# Editing a minibinder against MxaD

The target is the MxaD protein from Pseudomonadota.

Target sequence: MRALALAAAVVAMASGAATAHGPTRQKLVESVEIDKPVEKVWAVIGNFDALSKWHPVIASSVADKGNDIGSTRHLVLKAPGDPSFDEVLDKYDAGAHSYKYEIPKVDPKVLPVNNYTSTLSVSDNGKGGSTVEWKGAFYRGYMLNDPPEDLNDENSVKAVRGVYRAGLDNLKKVVETAP

Starting binder: NNENSSESSKEEIRREIRVLRARLRALRRELREAKRNGGASPEEIRRIYMRMFMLMIELAAAKAELNQ

Folding the sequences together gives this model.
């Protein structure tokens, strides 16, 4: 009888550990300060199809309905095998200099994420320049417990942060060196 | 002074870029061999692609930093 109680305690501890680790929604905010007015920055980033004009790892970006809600941009990356994926526009507000989009179908060769949404915006920084903010919300690429390392939380965040930093840092250069 | 320190930092970034390019070339060879051999699992192929993509991101960031 005491042996059964000890066996039950061990099983309960193992079972509790196995069920505690479902995915947590990750949120990420990256920004850059650009020494140009909001309208100069928005002229570069504001069209949903403009991503390839300022993001250094995007080879092409084509939107089927421009800036209309539900517009799909098809992205081709500058990576071996020319991976591509679609993003769908969810919200567009030219007056607030902001748009929100999502990835309806994940390509694990591109981004190790699930249920990815993002907002890109620019605002006046109060010093004659602008703050560009790129926000993401997503799950890791492997939704079950015990993800492989390349699809875990840490590496999903690292991948998204890398995309945001590469884009924002190049955007600063593009806007600040334009005539 | 700041000018000499800035050029020393840029030389370090150039070295990083060379290392990243060499690693990317090695991963491209690894990908070709994995596809040619026919024995690589879809998971193994995906891991190579993801590593190549992360190196491309690092390379883009380093190039941007160099050209500041």
């Amino acid at each position: 009888m005491r042996a059964l109680a000890l066996a039950a305690a061990v099983v309960a501890m193992a079972s509790g550990a196995a069920t505690a680790h479902g995915p947590t929604r990750q949120k990420l905010v990256e920004s850059v300060e650009i020494d140009k007015p909001v309208e100069k920055v928005w002229a570069v980033i504001g069209n949903f199809d403009a991503l390839s004009k300022w993001h250094p790892v995007i080879a092409s970006s084509v939107a089927d309905k421009g800036n209309d809600i539900g517009s799909t941009r098809h992205l081709v990356l500058k990576a071996p095998g020319d991976p591509s994926f679609d993003e769908v526009l969810d919200k567009y507000d030219a007056g607030a200099h902001s748009y929100k989009y999502e990835i309806p179908k994940v390509d694990p060769k591109v981004l190790p994420v699930n249920n990815y949404t993002s907002t890109l915006s620019v605002s006046d920084n109060g010093k004659g320049g602008s703050t560009v903010e790129w926000k993401g919300a997503f799950y890791r690429g492997y939704m079950l417990n015990d993800p492989p390392e390349d699809l875990n939380d840490e590496n999903s965040v690292k991948a998204v942060r890398g995309v945001y930093r590469a884009g924002l840092d190049n955007l600063k250069k593009v806007v600040e060196t334009a005539p | 002074n700041n000018e000499n320190s800035s050029e020393s930092s840029k030389e370090e970034i150039r070295r990083e870029i060379r290392v990243l390019r060499a690693r990317l070339r090695a991963l491209r060879r690894e990908l070709r061999e994995a596809k040619r051999n026919g024995g690589a699992s879809p998971e193994e192929i995906r891991r190579i692609y993801m590593r190549m993509f992360m190196l491309m991101i690092e390379l883009a960031a380093a190039k941007a930093e160099l050209n500041q």

All structures and outcomes described here come from computational predictions of the interface, not from measurements.

## Variant 1: M50G, F53M, N67I

What would you expect M50G, F53M and N67I to do to the starting binder's strength of binding?

Result: Probably weaken it, so the starting binder remains the current lead. Binder M50 originally rests on target P112 and D150, F53 lies against target L77 and V163, and N67 grazes target K173. The variant has no reliable predicted pose. Glycine removes a side chain and tends to loosen helices, which may contribute.

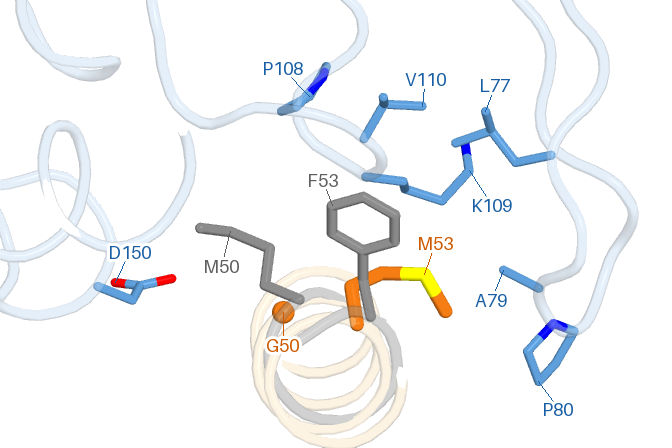
F53M and M50G, overlaid on the earlier pose near target L77, V110 and D150, with old side chains gray, new ones orange and target residues blue. The close-ups each come from a single predicted structure, whose polar contacts are dashed; the description keeps to bonds found in a majority of the models.

## Variant 2: R47K, Y49R, N67D

Are R47K, Y49R and N67D likely to reinforce the interaction?

Result: No, they are predicted to undermine it. In the current lead, R47 meets target D150, Y49 lies against target K109, and N67 brushes target K173. The variant cannot be placed with confidence. One suspect is Y49R, which replaces an aromatic ring with a positive charge beside a target lysine.

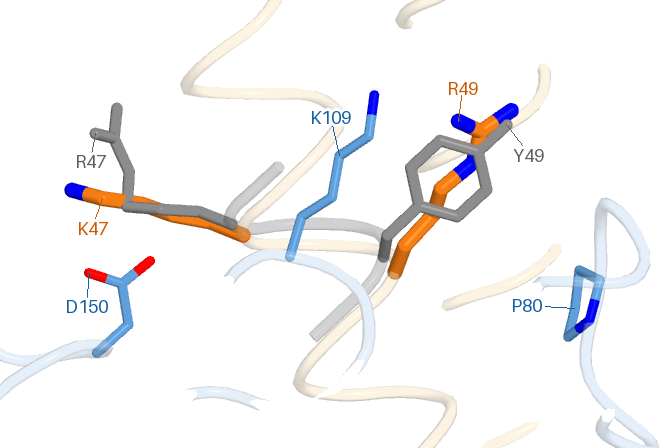
Y49R and R47K with target P80, K109 and D150.

## Variant 3: R28N, M54I, A60E

What do R28N, M54I and A60E do to affinity?

Result: They lower predicted affinity. Before the edits, binder R28 skims target P80, M54 covers target K158 and A159, and A60 sits against target P56. No dependable pose emerges afterward. A charged glutamate may fit poorly where alanine meets a proline ring, although its effect is not isolated.

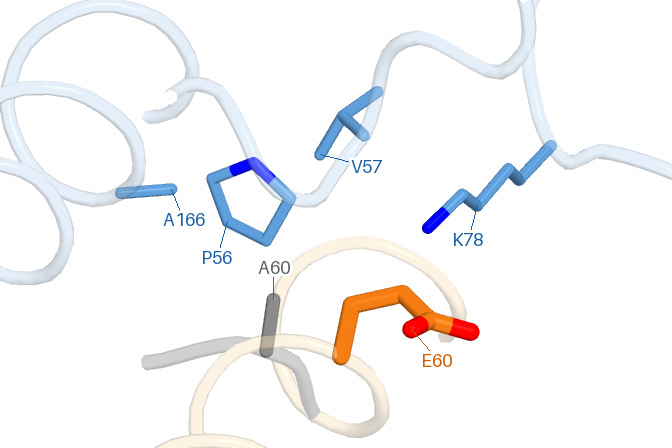
A60E with target P56, V57, K78 and A166.

## Variant 4: R47K, I57N, K63Y

You need a binder at least as good as the current lead. Does the R47K, I57N, K63Y variant clear that bar?

Result: No, it is predicted to fall short. The lead's I57 contacts target V57, G162 and V163, while R47 meets target D150 and K63 just reaches target K173. The variant's placement is uncertain, so the contacts cannot show which edit or combination is responsible.

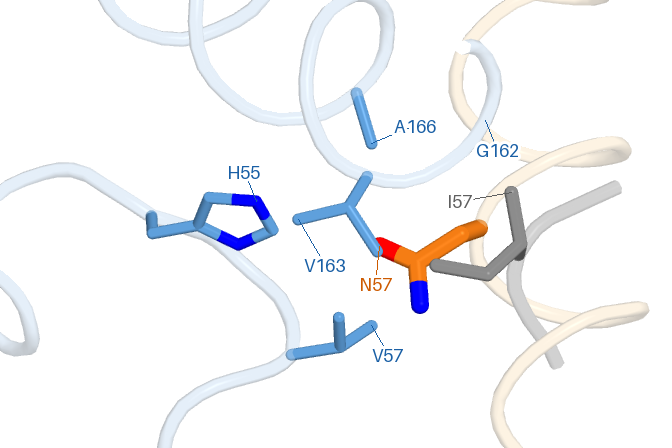
I57N with target V57, G162, V163 and A166.

## Variant 5: F53L, M56Q, A64E

Judge the F53L, M56Q, A64E variant: does binding drop?

Result: Yes, predicted binding drops. In the lead, F53 rests on target L77 and V163, M56 lies along target K78, and A64 grazes target K173. No convincing pose is found for the variant. Leucine keeps position 53 hydrophobic, so the added polarity at 56 and 64 is a possible cause.

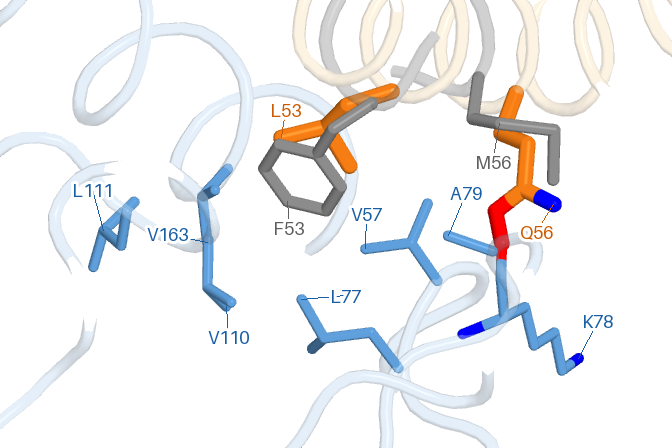
F53L and M56Q with target L77, K78 and V163.

## Variant 6: Y49R, M54I, N67D

Does binding survive Y49R, M54I and N67D intact?

Result: No, it is expected to weaken. Binder Y49 originally meets target K109, M54 meets target K158 and A159, and N67 lightly touches target K173. The new contacts cannot be reliably modelled. Variant 2 also contains Y49R and N67D, which casts suspicion on that pair without separating them.

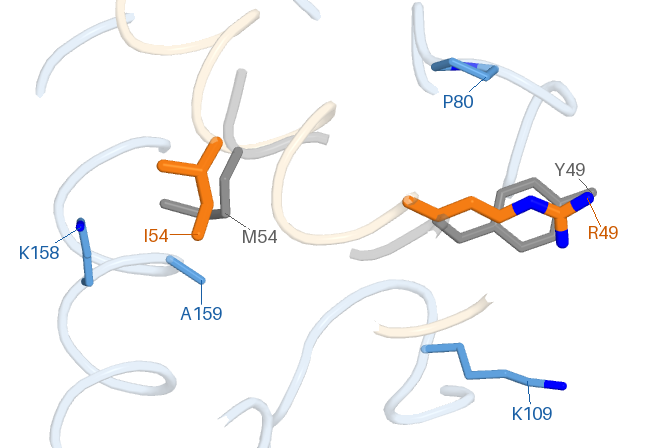
Y49R and M54I with target P80, K109, K158 and A159.

## Variant 7: R46Y, Y49I, M50N

How would you expect R46Y, Y49I and M50N to affect binding, if at all?

Result: They are predicted to weaken it. All three binder positions face target loops: R46 against P108 and L151, Y49 against K109, and M50 against P112 and D150. The variant has no trustworthy pose, perhaps because this patch changes in charge, shape and polarity at once.

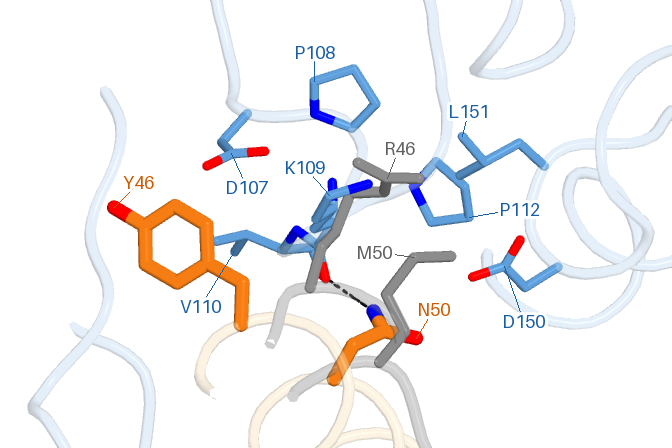
M50N and R46Y with target P108, P112, D150 and L151.

## Variant 8: E43A, M50I, F53L

Is the interaction likely to be reinforced by E43A, M50I and F53L?

Result: Yes, the predicted gain is large, and this variant becomes the current lead. Binder I50 keeps methionine's contacts with target P112 and D150 and adds K109. Binder L53 trades phenylalanine's packing for light contacts with target L77, V110, L111, A159 and V163. Position 43 has no steady contact before or after. Elsewhere, binder Y49 gains target P83, while binder I57 loses target V57.

The compact hydrophobic side chains may seat the helix better against the target loops, and alanine may stabilize the helix itself. No edit earns the credit alone, and F53L also appears in the weaker variant 5.

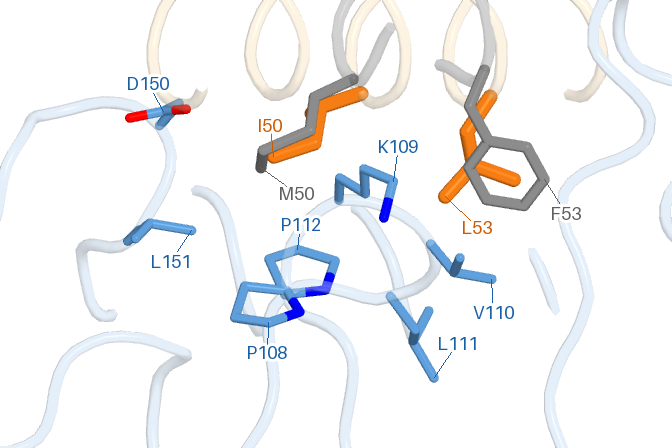
M50I and F53L with target K109, V110, L111, P112 and D150.

## Variant 9: L31A, R47H, I57M

What happens to affinity with L31A, R47H and I57M?

Result: Predicted affinity falls sharply. Binder A31 loses leucine's light touch on target P80 and G81. Binder H47 leaves target D150 to hydrogen-bond with D107 and lean on K109, and binder M57 meets target V57 and A166 instead of G162 and V163. The pose shifts, taking binder L24 and R28 off target P80 and binder R46 off target P108. The new contacts apparently fail to compensate for that displacement.

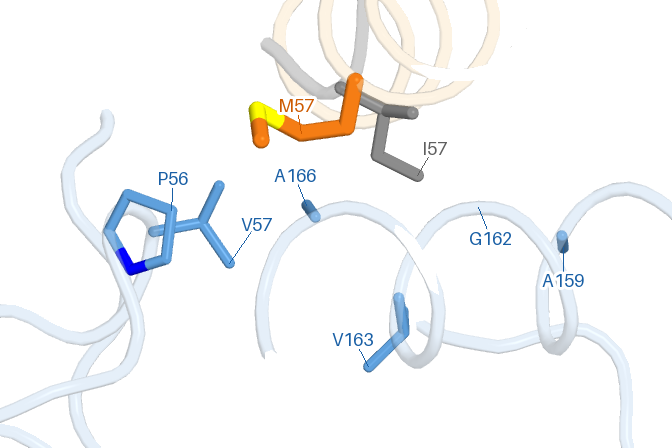
I57M with target V57, G162, V163 and A166.

## Variant 10: R46H, M56E, N67Q

Does the R46H, M56E, N67Q variant at least match the current lead?

Result: No, it is predicted to fall far short. The lead's R46 forms a salt bridge with target D150 and lies against P108, K109 and L151. Its M56 covers target K78 and A79, and its N67 brushes target K173. The variant cannot be confidently positioned. Histidine, shorter and mostly neutral, probably cannot replace that bridge, and glutamate may sacrifice methionine's nonpolar packing.

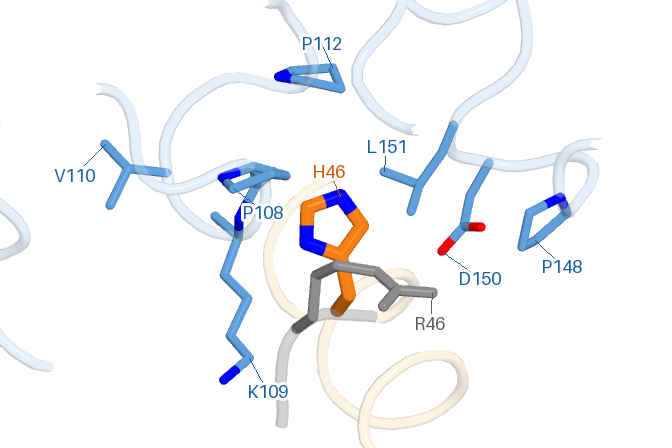
R46H with target P108, K109, D150 and L151.

## Variant 11: L24W, I50W, I57T

Consider L24W, I50W and I57T: does binding drop?

Result: Yes, computed binding drops steeply. In the lead, L24 rests on target P80, I50 fits against target K109, P112 and D150, and I57 meets target G162 and V163. No reliable pose remains. Two bulky tryptophans may crowd the interface, while threonine is less favorable in a helix.

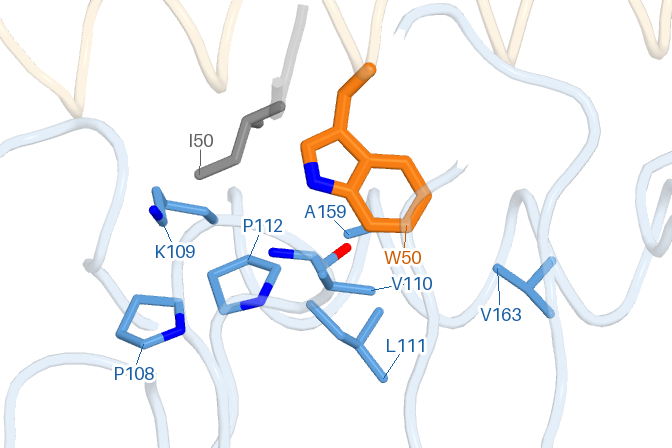
I50W with target K109, V110, L111 and P112.

## Variant 12: L24V, R46K, A60Y

Does binding come through L24V, R46K and A60Y intact?

Result: No, it is predicted to weaken greatly. Binder V24 only grazes target P80, where leucine packed. Binder K46 bridges to target D107 instead of D150, hydrogen-bonds to the P108 backbone and still meets K109. Binder I50 also leaves target D150, gaining V110, while binder Y60 reaches target V57 as well as P56. Losing the hold on D150 may be costly, though tyrosine's bulk could also matter.

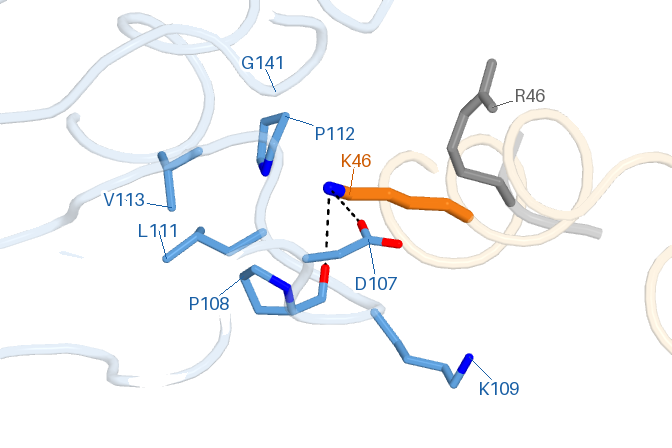
R46K with target D107, P108 and K109.

## Variant 13: L31N, R46H, A64W

What effect on binding would you expect from L31N, R46H and A64W?

Result: A large predicted weakening. Beforehand, binder L31 skims target P80 and G81, R46 bridges to target D150, and the A64 backbone hydrogen-bonds to target K173. The variant's pose is unresolved. R46H recurs from variant 10, which supports a role for the arginine, but a bulky W64 or polar N31 could contribute.

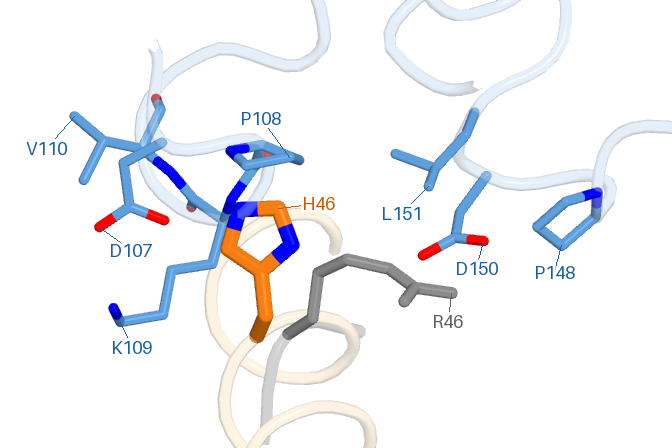
R46H, overlaid on the earlier pose, with target P108, K109, D150 and L151.

## Variant 14: I45P, M52K, E65D

Are I45P, M52K and E65D likely to strengthen the interaction?

Result: No, they are predicted to undermine it severely. The lead's M52 sits on target P80, while I45 and E65 only brush target K109 and K173, respectively. No dependable pose is obtained. Proline may disrupt the binder's second helix, which carries most of the interface, and lysine brings charge to a nonpolar contact.

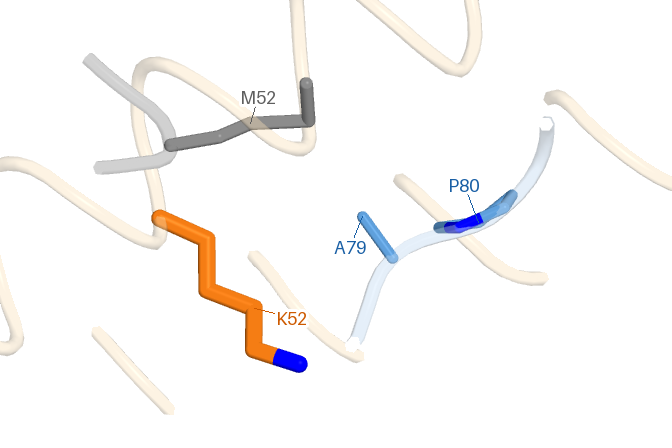
M52K with target A79 and P80.

## Variant 15: I57N, E65R, L66A

What do I57N, E65R and L66A do to affinity?

Result: They raise predicted affinity, and this variant becomes the current lead. Binder N57 keeps isoleucine's contacts with target G162 and V163 and adds A166. Where binder E65 merely grazed target K173, R65 forms a salt bridge with target D169. Position 66 has no steady contact either way. Binder L31 now rests on target P80, Y49 hydrogen-bonds to that proline's backbone, and L53 settles on target V110. Binder L24 and R28 lose target P80, and R46 loses target P108.

Reversing the charge near an aspartate is a plausible source of the gain, but it is not isolated. I57N also occurs in the weaker variant 4, so its own value is uncertain.

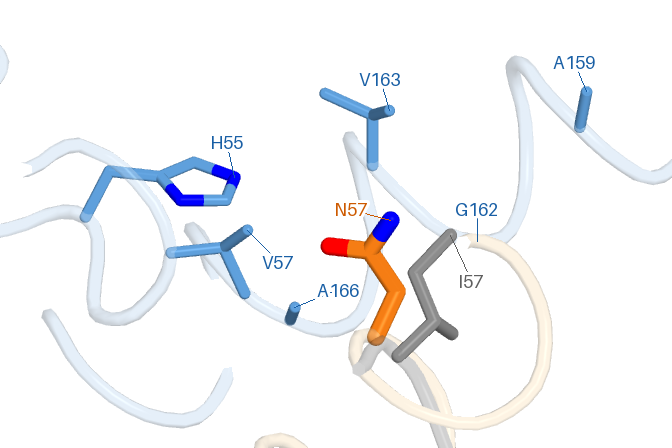
I57N with target G162, V163 and A166.

## Variant 16: R46P, Y49F, A61Q

Is the R46P, Y49F, A61Q variant at least as good as the current lead?

Result: No, its predicted binding is far poorer. The lead's R46 bridges to target D150, Y49 hydrogen-bonds to the target P80 backbone, and A61 sits against target R165. The variant cannot be reliably placed. Proline removes the bridging charge and may bend the helix, while phenylalanine lacks tyrosine's hydroxyl. Either could contribute, as could the larger side chain at 61.

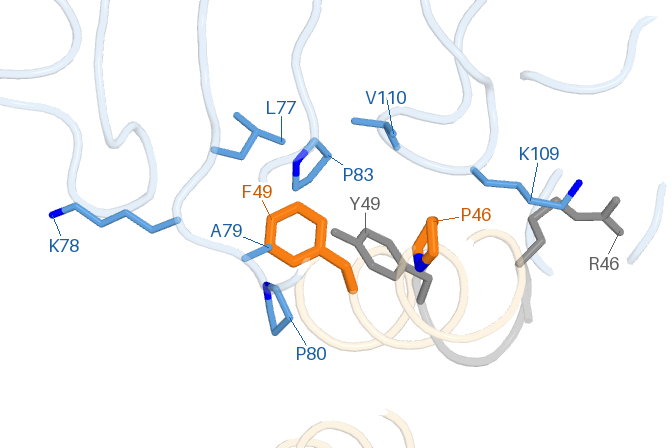
Y49F and R46P with target P80, P83 and K109.

## Variant 17: R47K, M54I, N67D

Judge R47K, M54I and N67D together: does binding drop?

Result: No, predicted binding holds about steady, and the current lead stays. Binder K47 retains target D150, I54 keeps target K158 and A159 but loses N155, and D67 adds a salt bridge to its contact with target K173. Binder L53 exchanges target V110 for L111, and M56 gains target K78. Binder Y49 loses its hydrogen bond to target P80 and its packing against P83.

Gains and losses may cancel. This tolerance points toward Y49R as the liability in variants 2 and 6, although those derive from the starting binder.

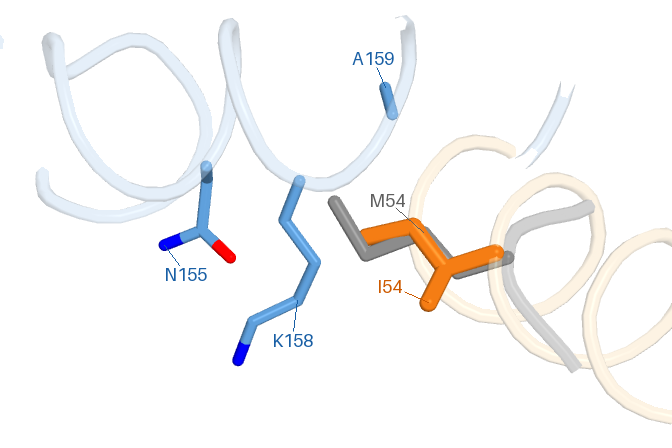
M54I with target N155, K158 and A159.

## Variant 18: E11R, R47K, M54I

Does binding survive E11R, R47K and M54I intact?

Result: Yes, it is predicted to be essentially unchanged, and the edits are not carried forward. Binder position 11 makes no steady contact with either charge. K47 and I54 behave as in variant 17, the same changes occur at binder Y49, L53 and M56, and I50 picks up target P112. The similar outcome without N67D suggests that its salt bridge adds little.

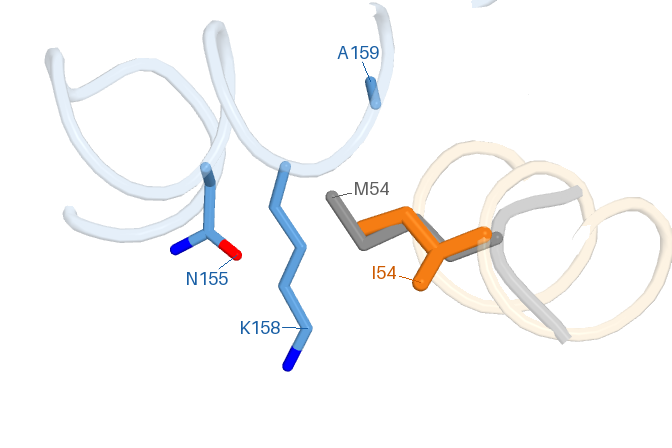
M54I beside target N155, K158 and A159.

## The final design

The best design is variant 15, predicted to bind far better than the start and modelled with a confident interface. It carries E43A, M50I, F53L, I57N, E65R and L66A.

Final sequence: NNENSSESSKEEIRREIRVLRARLRALRRELREAKRNGGASPAEIRRIYIRMLMLMNELAAAKARANQ

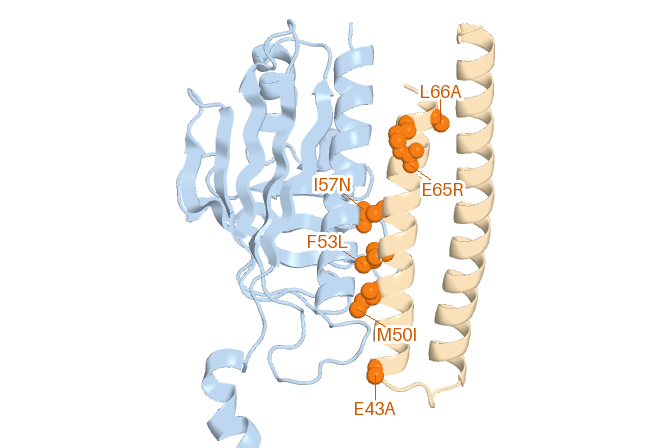
The final complex, with the target pale blue, the binder pale orange and side chains that differ from the start as orange spheres.

## What this target wants from a binder

The predictions favor one helix running from the target loops around P80, K109 and D150 along the target helix spanning N155 to K173. Because the edits come in groups, preferences at single positions are inferences.

At the loop end, they favor binder arginine 46 bridging to target D150, and tyrosine 49 offering a ring to target P83 and K109 and a hydrogen bond to the P80 backbone. Medium-sized hydrophobic residues suit the neighboring positions: binder I50 against target K109 and D150, L53 against target V110, L31 and M52 against target P80, and M56 against target A79.

Farther along, the favored design places binder N57 against target G162, V163 and A166, keeps small alanines at 60, 61 and 64, and pairs R65 with target D169. Lysine at 47, isoleucine at 54 and aspartate at 67 appear tolerated.

The predictions argue against replacing binder R46 or Y49, putting proline in the contact helix, and using glycine, asparagine or tryptophan at 50. They also disfavor variants with polar or charged replacements at 52 and 56, or larger side chains at 60, 61 and 64. New contacts appear to be a poor trade when they come with losing the hold on target D150.